# Designing a nanobody against a DUF1659 protein

The target is the DUF1659 domain-containing protein from Peptostreptococcus russellii.

Target sequence: MANLEEKKVSLKIILNTGKIKNDKAVLETMTIKDINPTATDKDLYEIGNEIVKLQEFELVEMQKQENSSIESEE

Starting nanobody, numbered sequentially rather than by an antibody scheme: QVQLQESGGGLVQAGGSLRLSCAASRSLSSFNAMNWYRQPPGMQRELVATITSIGITKYADSVKGRFTISRDRARNTVYLQMNSLKPEDTGVYYCNALVLTEDLKYGDLYWGQGTQVTVSS

Modelled complex:
Amino acid sequence: MANLEEKKVSLKIILNTGKIKNDKAVLETMTIKDINPTATDKDLYEIGNEIVKLQEFELVEMQKQENSSIESEE
Amino acid sequence: QVQLQESGGGLVQAGGSLRLSCAASRSLSSFNAMNWYRQPPGMQRELVATITSIGITKYADSVKGRFTISRDRARNTVYLQMNSLKPEDTGVYYCNALVLTEDLKYGDLYWGQGTQVTVSS
Repeated sequence: MANLEEKKVSLKIILNTGKIKNDKAVLETMTIKDINPTATDKDLYEIGNEIVKLQEFELVEMQKQENSSIESEE
Repeated sequence: QVQLQESGGGLVQAGGSLRLSCAASRSLSSFNAMNWYRQPPGMQRELVATITSIGITKYADSVKGRFTISRDRARNTVYLQMNSLKPEDTGVYYCNALVLTEDLKYGDLYWGQGTQVTVSS
């Protein structure tokens, strides 16, 4: 189990704006930072889904991003 | 190479139903989202329905309660069940697959040929 004080969790919500540029879909990414590291994947899914319900744009994907420090010893 | 082939379009009376199919040449797991778009006569394409790789669906307000997007992963096929059809639903319906680019600002789009849906009054 990683040290909770050093673990950072973010939720990315990737939305399709409906615009097309150079034959590609134009996307918008929302990032919810500083989520409690003890949150489960189910918790993140539920949070993300509620946010998506408030958006005009269509969901493409939700991503969990975790960053952790690697500690050196002395 | 991604190839998408729609089928199931046709002429139907108002109040009727049609089921569109979209067969993909790859596993559906290779796409981040599958979409149905439509292009009414003389208008721009509009997004009608989406289903994400994890099964979350969303619909345009104009079709909510009448249209259902679904998939069969074993057959690499996405469906659009269209009920209670209205003349304003007339148009060319396109299947579309979206694959995220690395920077997450754009998605590569793959389109089918389209299938005509005509709803007579």

All structures and binding changes here are computed predictions, and none has been checked by measurement.

## Mutant 1: L100Q

What happens when a CDR3 leucine becomes a polar glutamine?

Result: Predicted affinity falls, so the starting design remains the parent. Binder L100 rests against target I14, V60 and E61. Glutamine keeps the first two and trades E61 for L27, but forms no hydrogen bond. Its amide is probably poorly satisfied among these hydrophobic side chains.

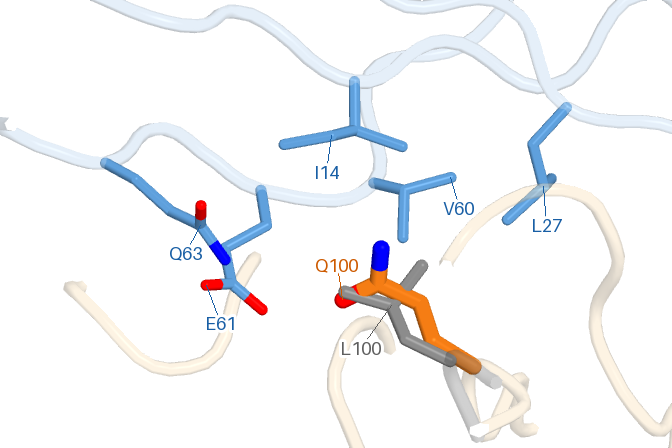
L100Q is shown with the old side chain in gray, the new one in orange, and target I14, L27, V60 and E61 in blue. The close-ups each come from a single predicted structure, whose polar contacts are dashed; only those that persist from model to model count as bonds in the text.

## Mutant 2: T52I/K58R/L100P

How do two CDR2 swaps combine with a proline in CDR3?

Result: Predicted binding is about the same, and the parent stays. Binder I52 adds target E61 to its contacts with L59 and V60. Arginine loses the lysine's hydrogen bonds to the target backbone and lies against target V52 and L59, while proline touches target L27 and V60. Gains and losses may cancel.

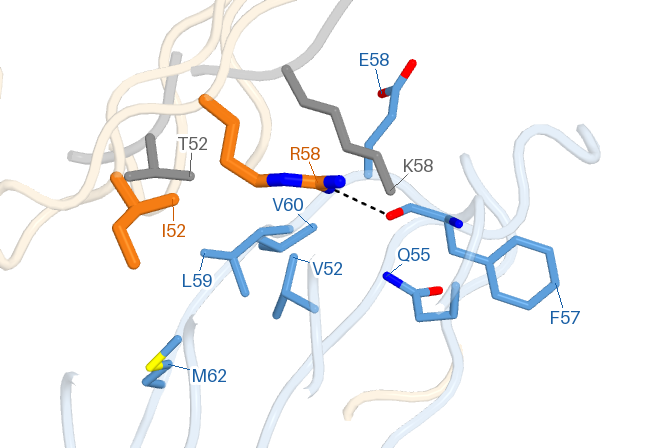
K58R and T52I appear with target V52, E58, L59 and V60.

## Mutant 3: G107A

What does one added methyl group do in CDR3?

Result: The swap is computed to be favorable, and this mutant becomes the parent. Alanine preserves the glycine's backbone hydrogen bond with target A25 and adds packing against target L27. The methyl probably covers a little hydrophobic surface, and it may also steady the loop along the target strand.

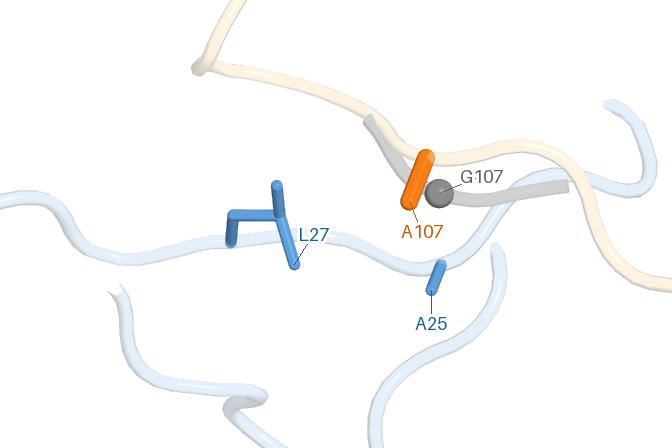
G107A is shown beside target A25 and L27.

## Mutant 4: L104M/A107L/D108L/L109R

How does CDR3 respond to new sizes and charges at four positions?

Result: This mutant is far less likely to bind, by the model, and is dropped. It has no reliable pose, so only the parent offers clues. There, binder D108 forms a salt bridge with target K24, and binder L109 touches the same lysine. The swaps remove that acid and put a positive charge nearby, while leucine at 107 may crowd target L27.

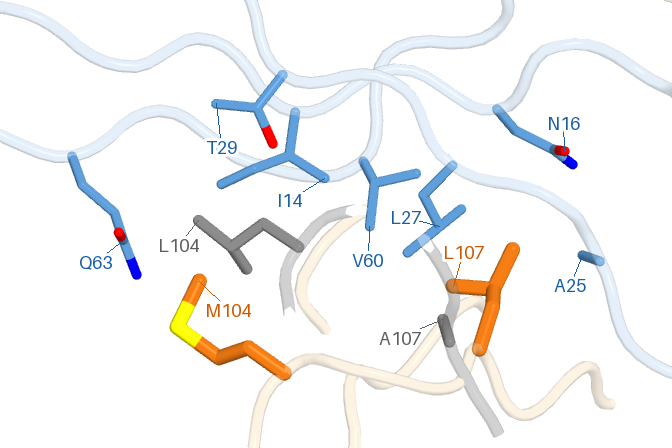
A107L and L104M are drawn with target I14, A25, L27 and T29.

## Mutant 5: L98D

What follows from placing an acid near the start of CDR3?

Result: Predicted affinity falls sharply, and the parent is kept. Binder L98 lies against target N16 and V60, whereas the mutant cannot be placed with confidence. A likely reason is that aspartate gives up hydrophobic packing and brings a charge that is costly to shield from water.

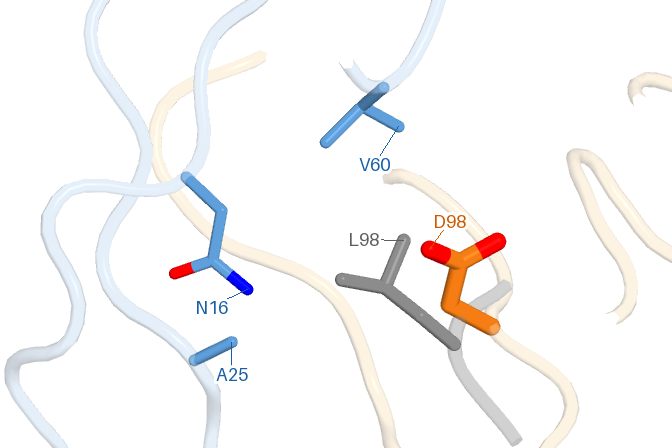
L98D appears with target N16, A25 and V60.

## Mutant 6: N32R/N35D/I54E/L100M

What do three new charges in CDR1 and CDR2 do alongside a CDR3 methionine?

Result: The set is predicted to be harmful and is not kept. Binder R32 turns a hydrogen bond with target E61 into a salt bridge, but binder E54 brings a like charge close to that same glutamate. Binder D35 only grazes target N16, and methionine exchanges target I14, V60 and E61 for L27. Repulsion and lost packing may outweigh the new bridge.

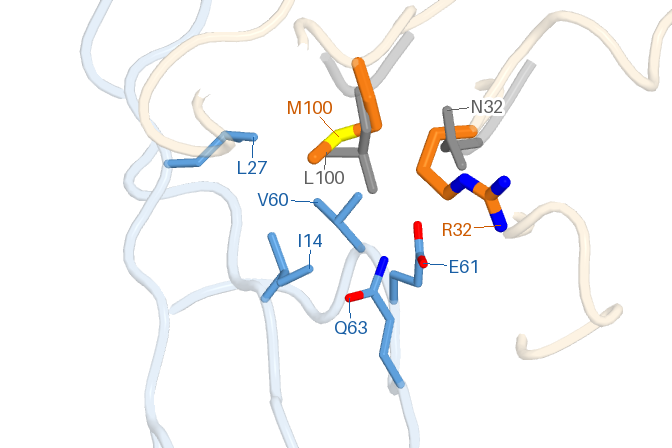
L100M and N32R are shown with target I14, L27, V60 and E61.

## Mutant 7: Y106F

Does the hydroxyl of this CDR3 tyrosine matter?

Result: Removing it is predicted to be harmless, with no clear gain, so the parent keeps tyrosine. Both rings sit against target K21, K24 and V26, which suggests that the ring supplies the useful contact.

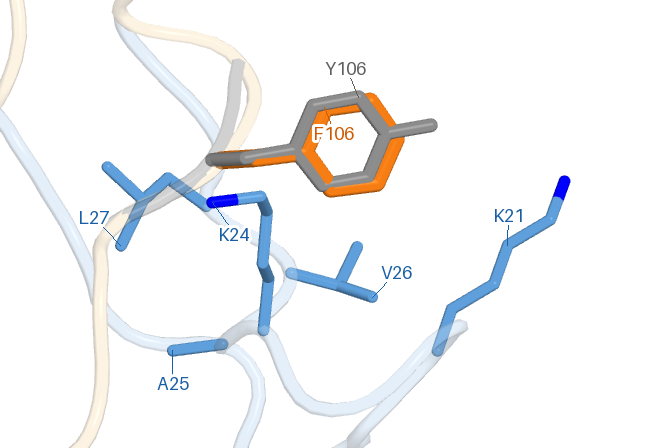
Y106F is drawn beside target K21, K24 and V26.

## Mutant 8: N35L/T50Y/L100F/A107W

What is the effect of a leucine and three aromatics spread across the CDRs?

Result: The combination is computed to be strongly unfavorable, and the parent stands. No dependable pose emerges. In the parent, binder T50 touches target E58, binder L100 meets target I14, V60 and E61, and binder A107 fits against target L27. Large rings may overfill these sites, though no single swap can be blamed.

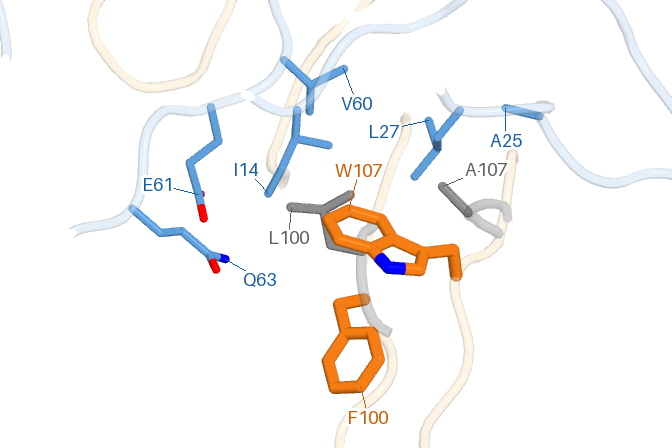
A107W and L100F are laid onto the parent's pose, with target I14, A25, L27 and V60.

## Mutant 9: N32Y/L98I/L104F

How do rings in CDR1 and CDR3 fare together with a change from leucine to its isomer?

Result: Binding becomes much less likely, by the model, and the mutant is discarded. Its pose is too uncertain to read. The swaps could disturb binder N32's hydrogen bond to target E61, binder L98's fit against target N16 and V60, or binder L104's contact with target I14. Even isoleucine changes the shape, because it branches closer to the backbone.

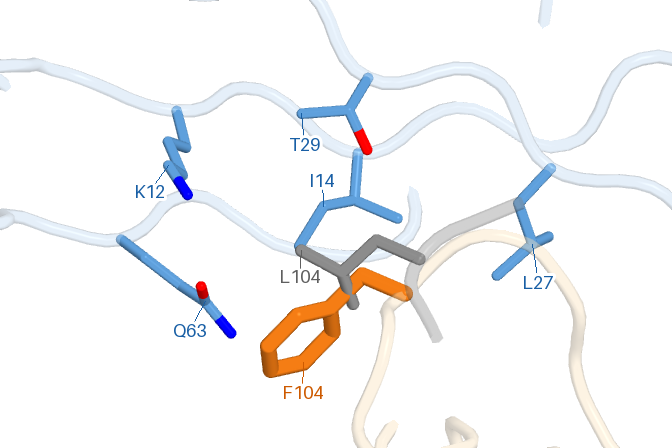
L104F appears with target I14, L27 and T29.

## Mutant 10: I56T/K58N/K105L/L109Q

What if CDR2 and CDR3 each lose a lysine and have a hydrophobic residue turn polar?

Result: Predicted affinity holds roughly level, so the parent is unchanged. Binder T56 gains a hydrogen bond to target Y45. Binder N58 bonds to target E58, replacing the lysine's bonds to the backbone of target E56 and F57. Binder Q109 keeps target A25 but releases I20 and K24. New polar contacts may offset the reduced packing.

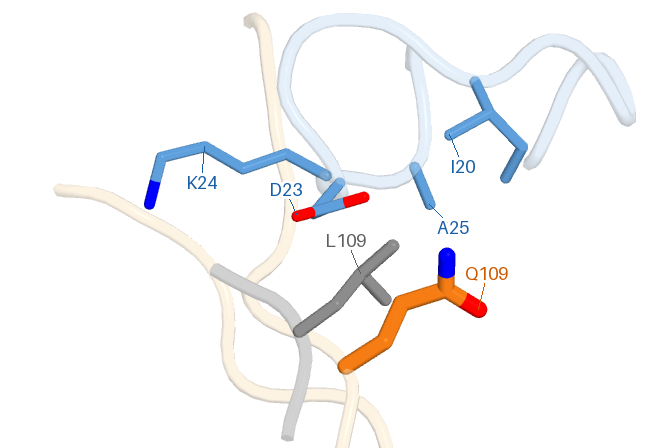
L109Q is shown with target I20, K24 and A25.

## Mutant 11: I54W/Y59I/L100N/Y106R

How do two hydrophobic replacements in CDR2 combine with two polar ones in CDR3?

Result: Together they are predicted to be very harmful, and none is kept. Binder W54 makes fuller contact with target Y45, while binder I59 has no steady partner. Binder N100 hydrogen bonds to target E61 but leaves I14 and V60, and binder R106 puts a positive charge near target K21. That repulsion and the lost hydrophobic contacts plausibly dominate.

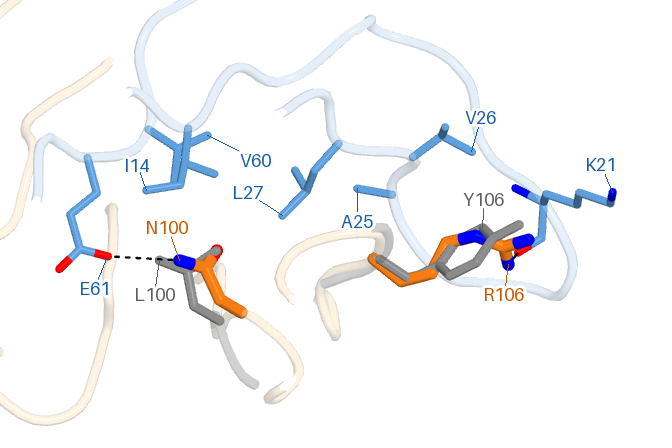
Y106R and L100N are drawn with target I14, K21, V26, V60 and E61.

## Mutant 12: T52I/I54L/K58N/E102S

What comes of three CDR2 swaps and the removal of a CDR3 acid?

Result: Predicted affinity rises, and all four swaps join G107A in the new parent. Binder I52 covers target L59 as well as V60, and binder L54 settles against target Y45, which isoleucine only brushed. Binder N58 again trades bonds to the target backbone for one to target E58. Binder position 102 has no steady contact before or after. A closer CDR2 fit is a reasonable explanation, but no swap is tested alone.

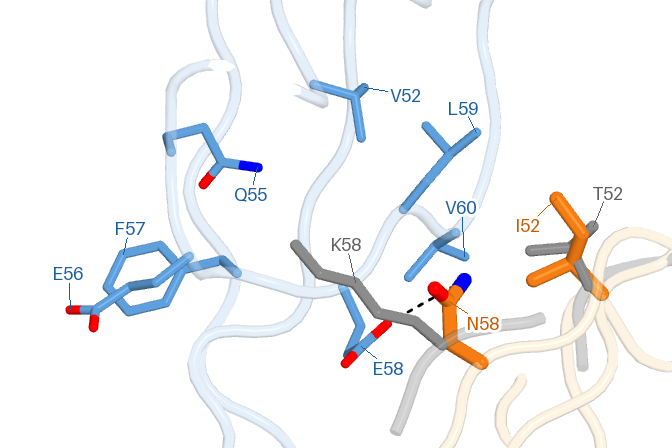
K58N and T52I appear with target F57, E58, L59 and V60.

## Mutant 13: I56N/T57I/K105S

What happens when two CDR2 neighbors exchange polarity and a CDR3 lysine becomes serine?

Result: The change is computed to be about neutral, and the parent stays. Where isoleucine simply touched target Y45, binder N56 hydrogen bonds to Y45 and N49 on the target helix. Binder I57 makes no lasting contact, and binder S105 retains the backbone bond with target L27. Binder L104 loses its backbone bond to target T29, which may offset any gain.

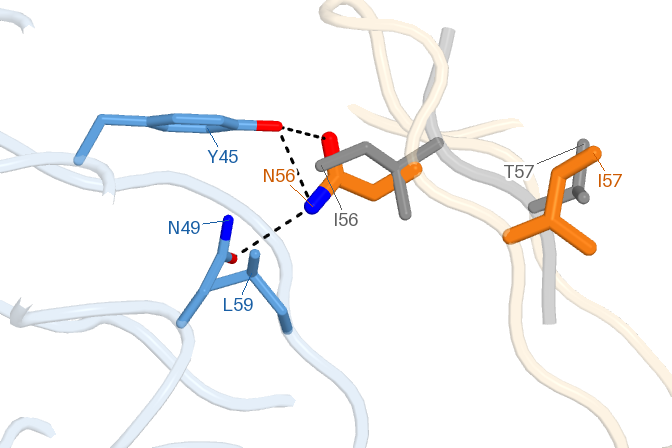
I56N and T57I are shown with target Y45, N49 and L59.

## Mutant 14: Y106F

Does the tyrosine hydroxyl in CDR3 count now that CDR2 has changed?

Result: Predicted binding is essentially unchanged, and tyrosine remains. Phenylalanine reproduces its contacts with target K21, K24 and V26. Either ring can presumably lie against the valine and the hydrocarbon stems of the lysines.

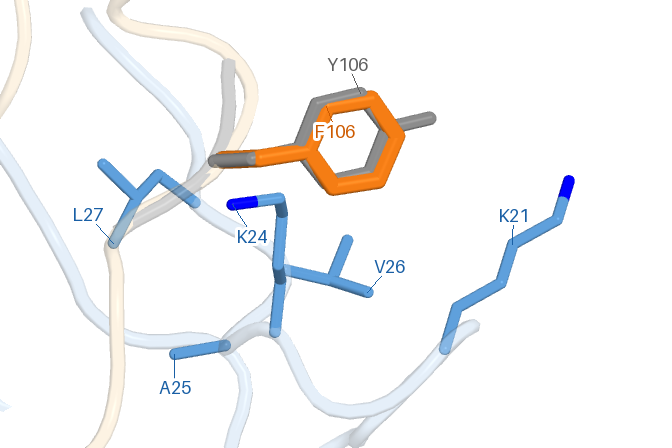
Y106F appears alongside target K21, K24 and V26.

## Mutant 15: K105S

What does shortening this CDR3 lysine do on its own?

Result: The mutant is about as likely to bind as the parent, by the model, and is not adopted. Binder position 105 pairs with target L27 through backbone atoms, which serine offers just as lysine does. The long, charged side chain seems to contribute little.

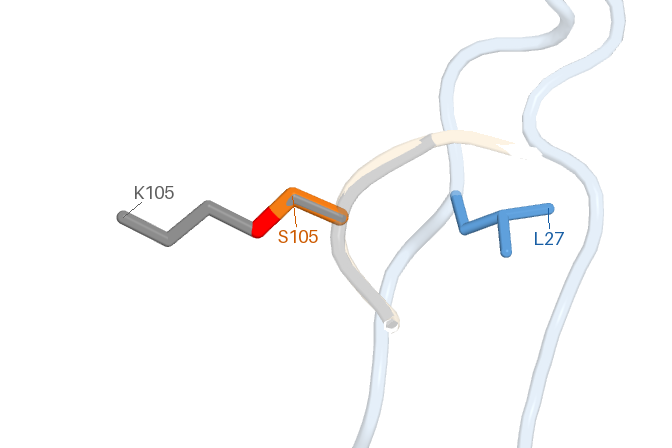
K105S is drawn beside target L27.

## Mutant 16: L98Y/Y106F/L109F

How does a more aromatic CDR3 fare?

Result: Predicted affinity falls steeply, so the parent is retained. Binder Y98 keeps target V60, reaches A25 and hydrogen bonds to N16, while both phenylalanines keep their predecessors' partners. Elsewhere, binder N32 and N58 lose their hydrogen bonds to target E61 and E58. Since Y106F alone is neutral, the added bulk at 98 or 109 may be shifting the nanobody.

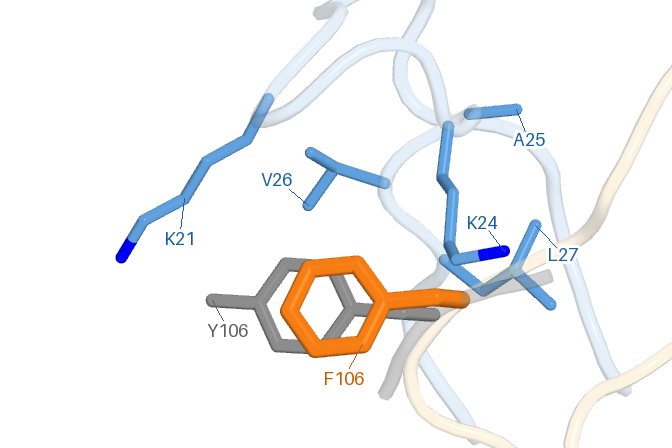
Y106F is shown with target K21, K24, A25 and V26.

## Mutant 17: S102R/K105R/Y106P/A107G

What do two arginines, a proline and a glycine do to CDR3?

Result: They are computed to be highly unfavorable and are not carried forward. Binder positions 105 and 107 lose their backbone pairing with target L27 and A25, and glycine bonds to target K24 instead. Proline gives up the ring's contacts with target K21 and V26, while binder R102 finds no steady partner. Proline suits strands poorly and, next to flexible glycine, probably pulls this segment out of alignment.

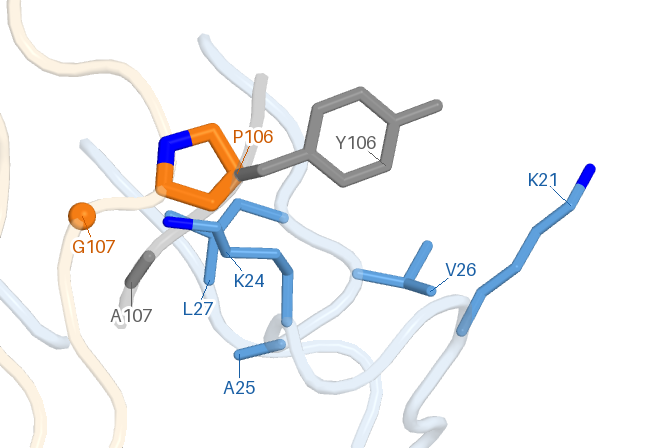
Y106P and A107G appear with target K24, A25, V26 and L27.

## Mutant 18: F31I/K105R/L109D

How does a CDR1 isoleucine combine with arginine and aspartate in CDR3?

Result: The model makes this mutant less likely to bind, and the parent stays. Binder position 31 still lacks a steady contact, and binder R105 keeps the backbone bond with target L27. Binder D109 only skims target I20 and A25, where leucine lay against both and K24. A short, charged side chain on this largely nonpolar patch is the likeliest cost.

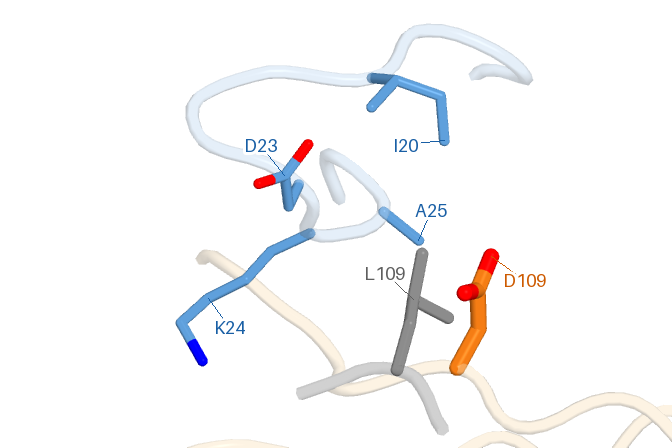
L109D is drawn with target I20, D23, K24 and A25.

## Mutant 19: F31I/I56N/L109Q

What happens when the same CDR1 swap comes with amides in CDR2 and CDR3?

Result: The set is predicted to be helpful, and this mutant becomes the parent. Binder N56 hydrogen bonds to target Y45 and N49 while packing against Y45 and L59. Binder Q109 holds only target A25, and binder I31 has no steady contact. Binder L54 gains target M62, although binder L100 and L104 leave target I14. The helix bonds may contribute, but I56N and L109Q each also appear in a neutral mutant, so the contacts do not fully explain the gain.

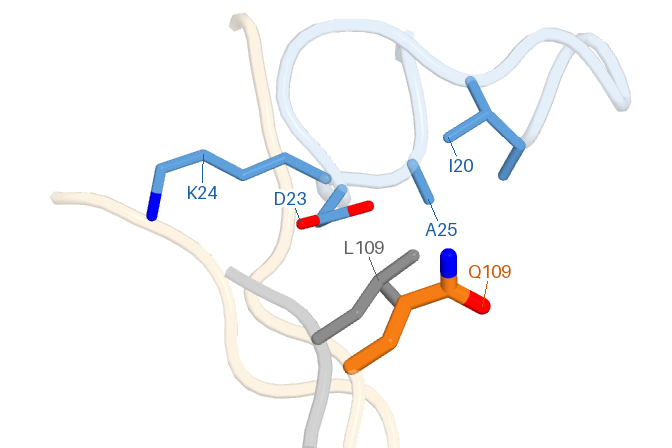
L109Q appears beside target I20, K24 and A25.

## The final design

The best design overall is mutant 19, which carries F31I/T52I/I54L/I56N/K58N/E102S/G107A/L109Q. Its predicted binding is far better than that of the starting nanobody, and its interface is modelled with confidence.

Final sequence: QVQLQESGGGLVQAGGSLRLSCAASRSLSSINAMNWYRQPPGMQRELVATIISLGNTNYADSVKGRFTISRDRARNTVYLQMNSLKPEDTGVYYCNALVLTSDLKYADQYWGQGTQVTVSS

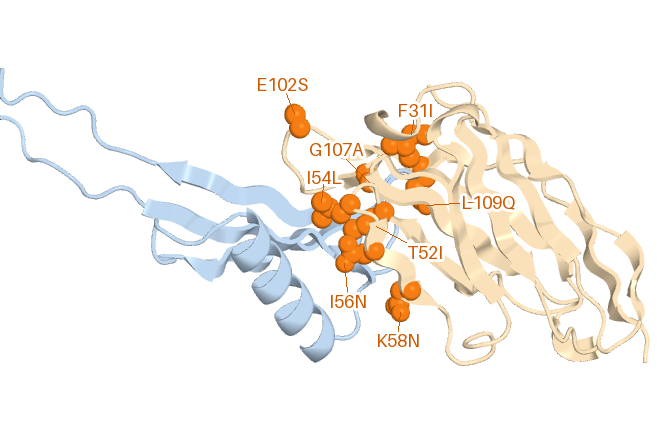
The whole final complex shows the target in pale blue, the binder in pale orange, and the side chains that differ from the start as orange spheres.

## What this target wants from a binder

The predictions favor a CDR3 that pairs with the target strand, with the backbone of binder 105 and 107 bonded to target L27 and A25. Position 105 tolerates several side chains. At 107, alanine is preferred to glycine, the only gain traced to a single swap. Around this pairing, the favored designs have an aromatic ring at binder 106, an aspartate at 108 facing target K24, and leucine or glutamine at 109. They also keep leucines at binder 98 and 100, near target V60.

In CDR2, the predictions favor aliphatic side chains at binder 52 and 54, against target L59, V60, Y45 and M62. Asparagines at binder 56 and 58 supply hydrogen bonds to the target helix and target E58, while binder N32 in CDR1 bonds to target E61. These preferences come from combined swaps, so they are less certain individually.

The predictions argue against aspartate at binder 98 and glutamine at 100. With less certainty, they also disfavor proline at 106, bulky replacements at 98 or 107, an acid at 109, and like charges beside target E61 or K21.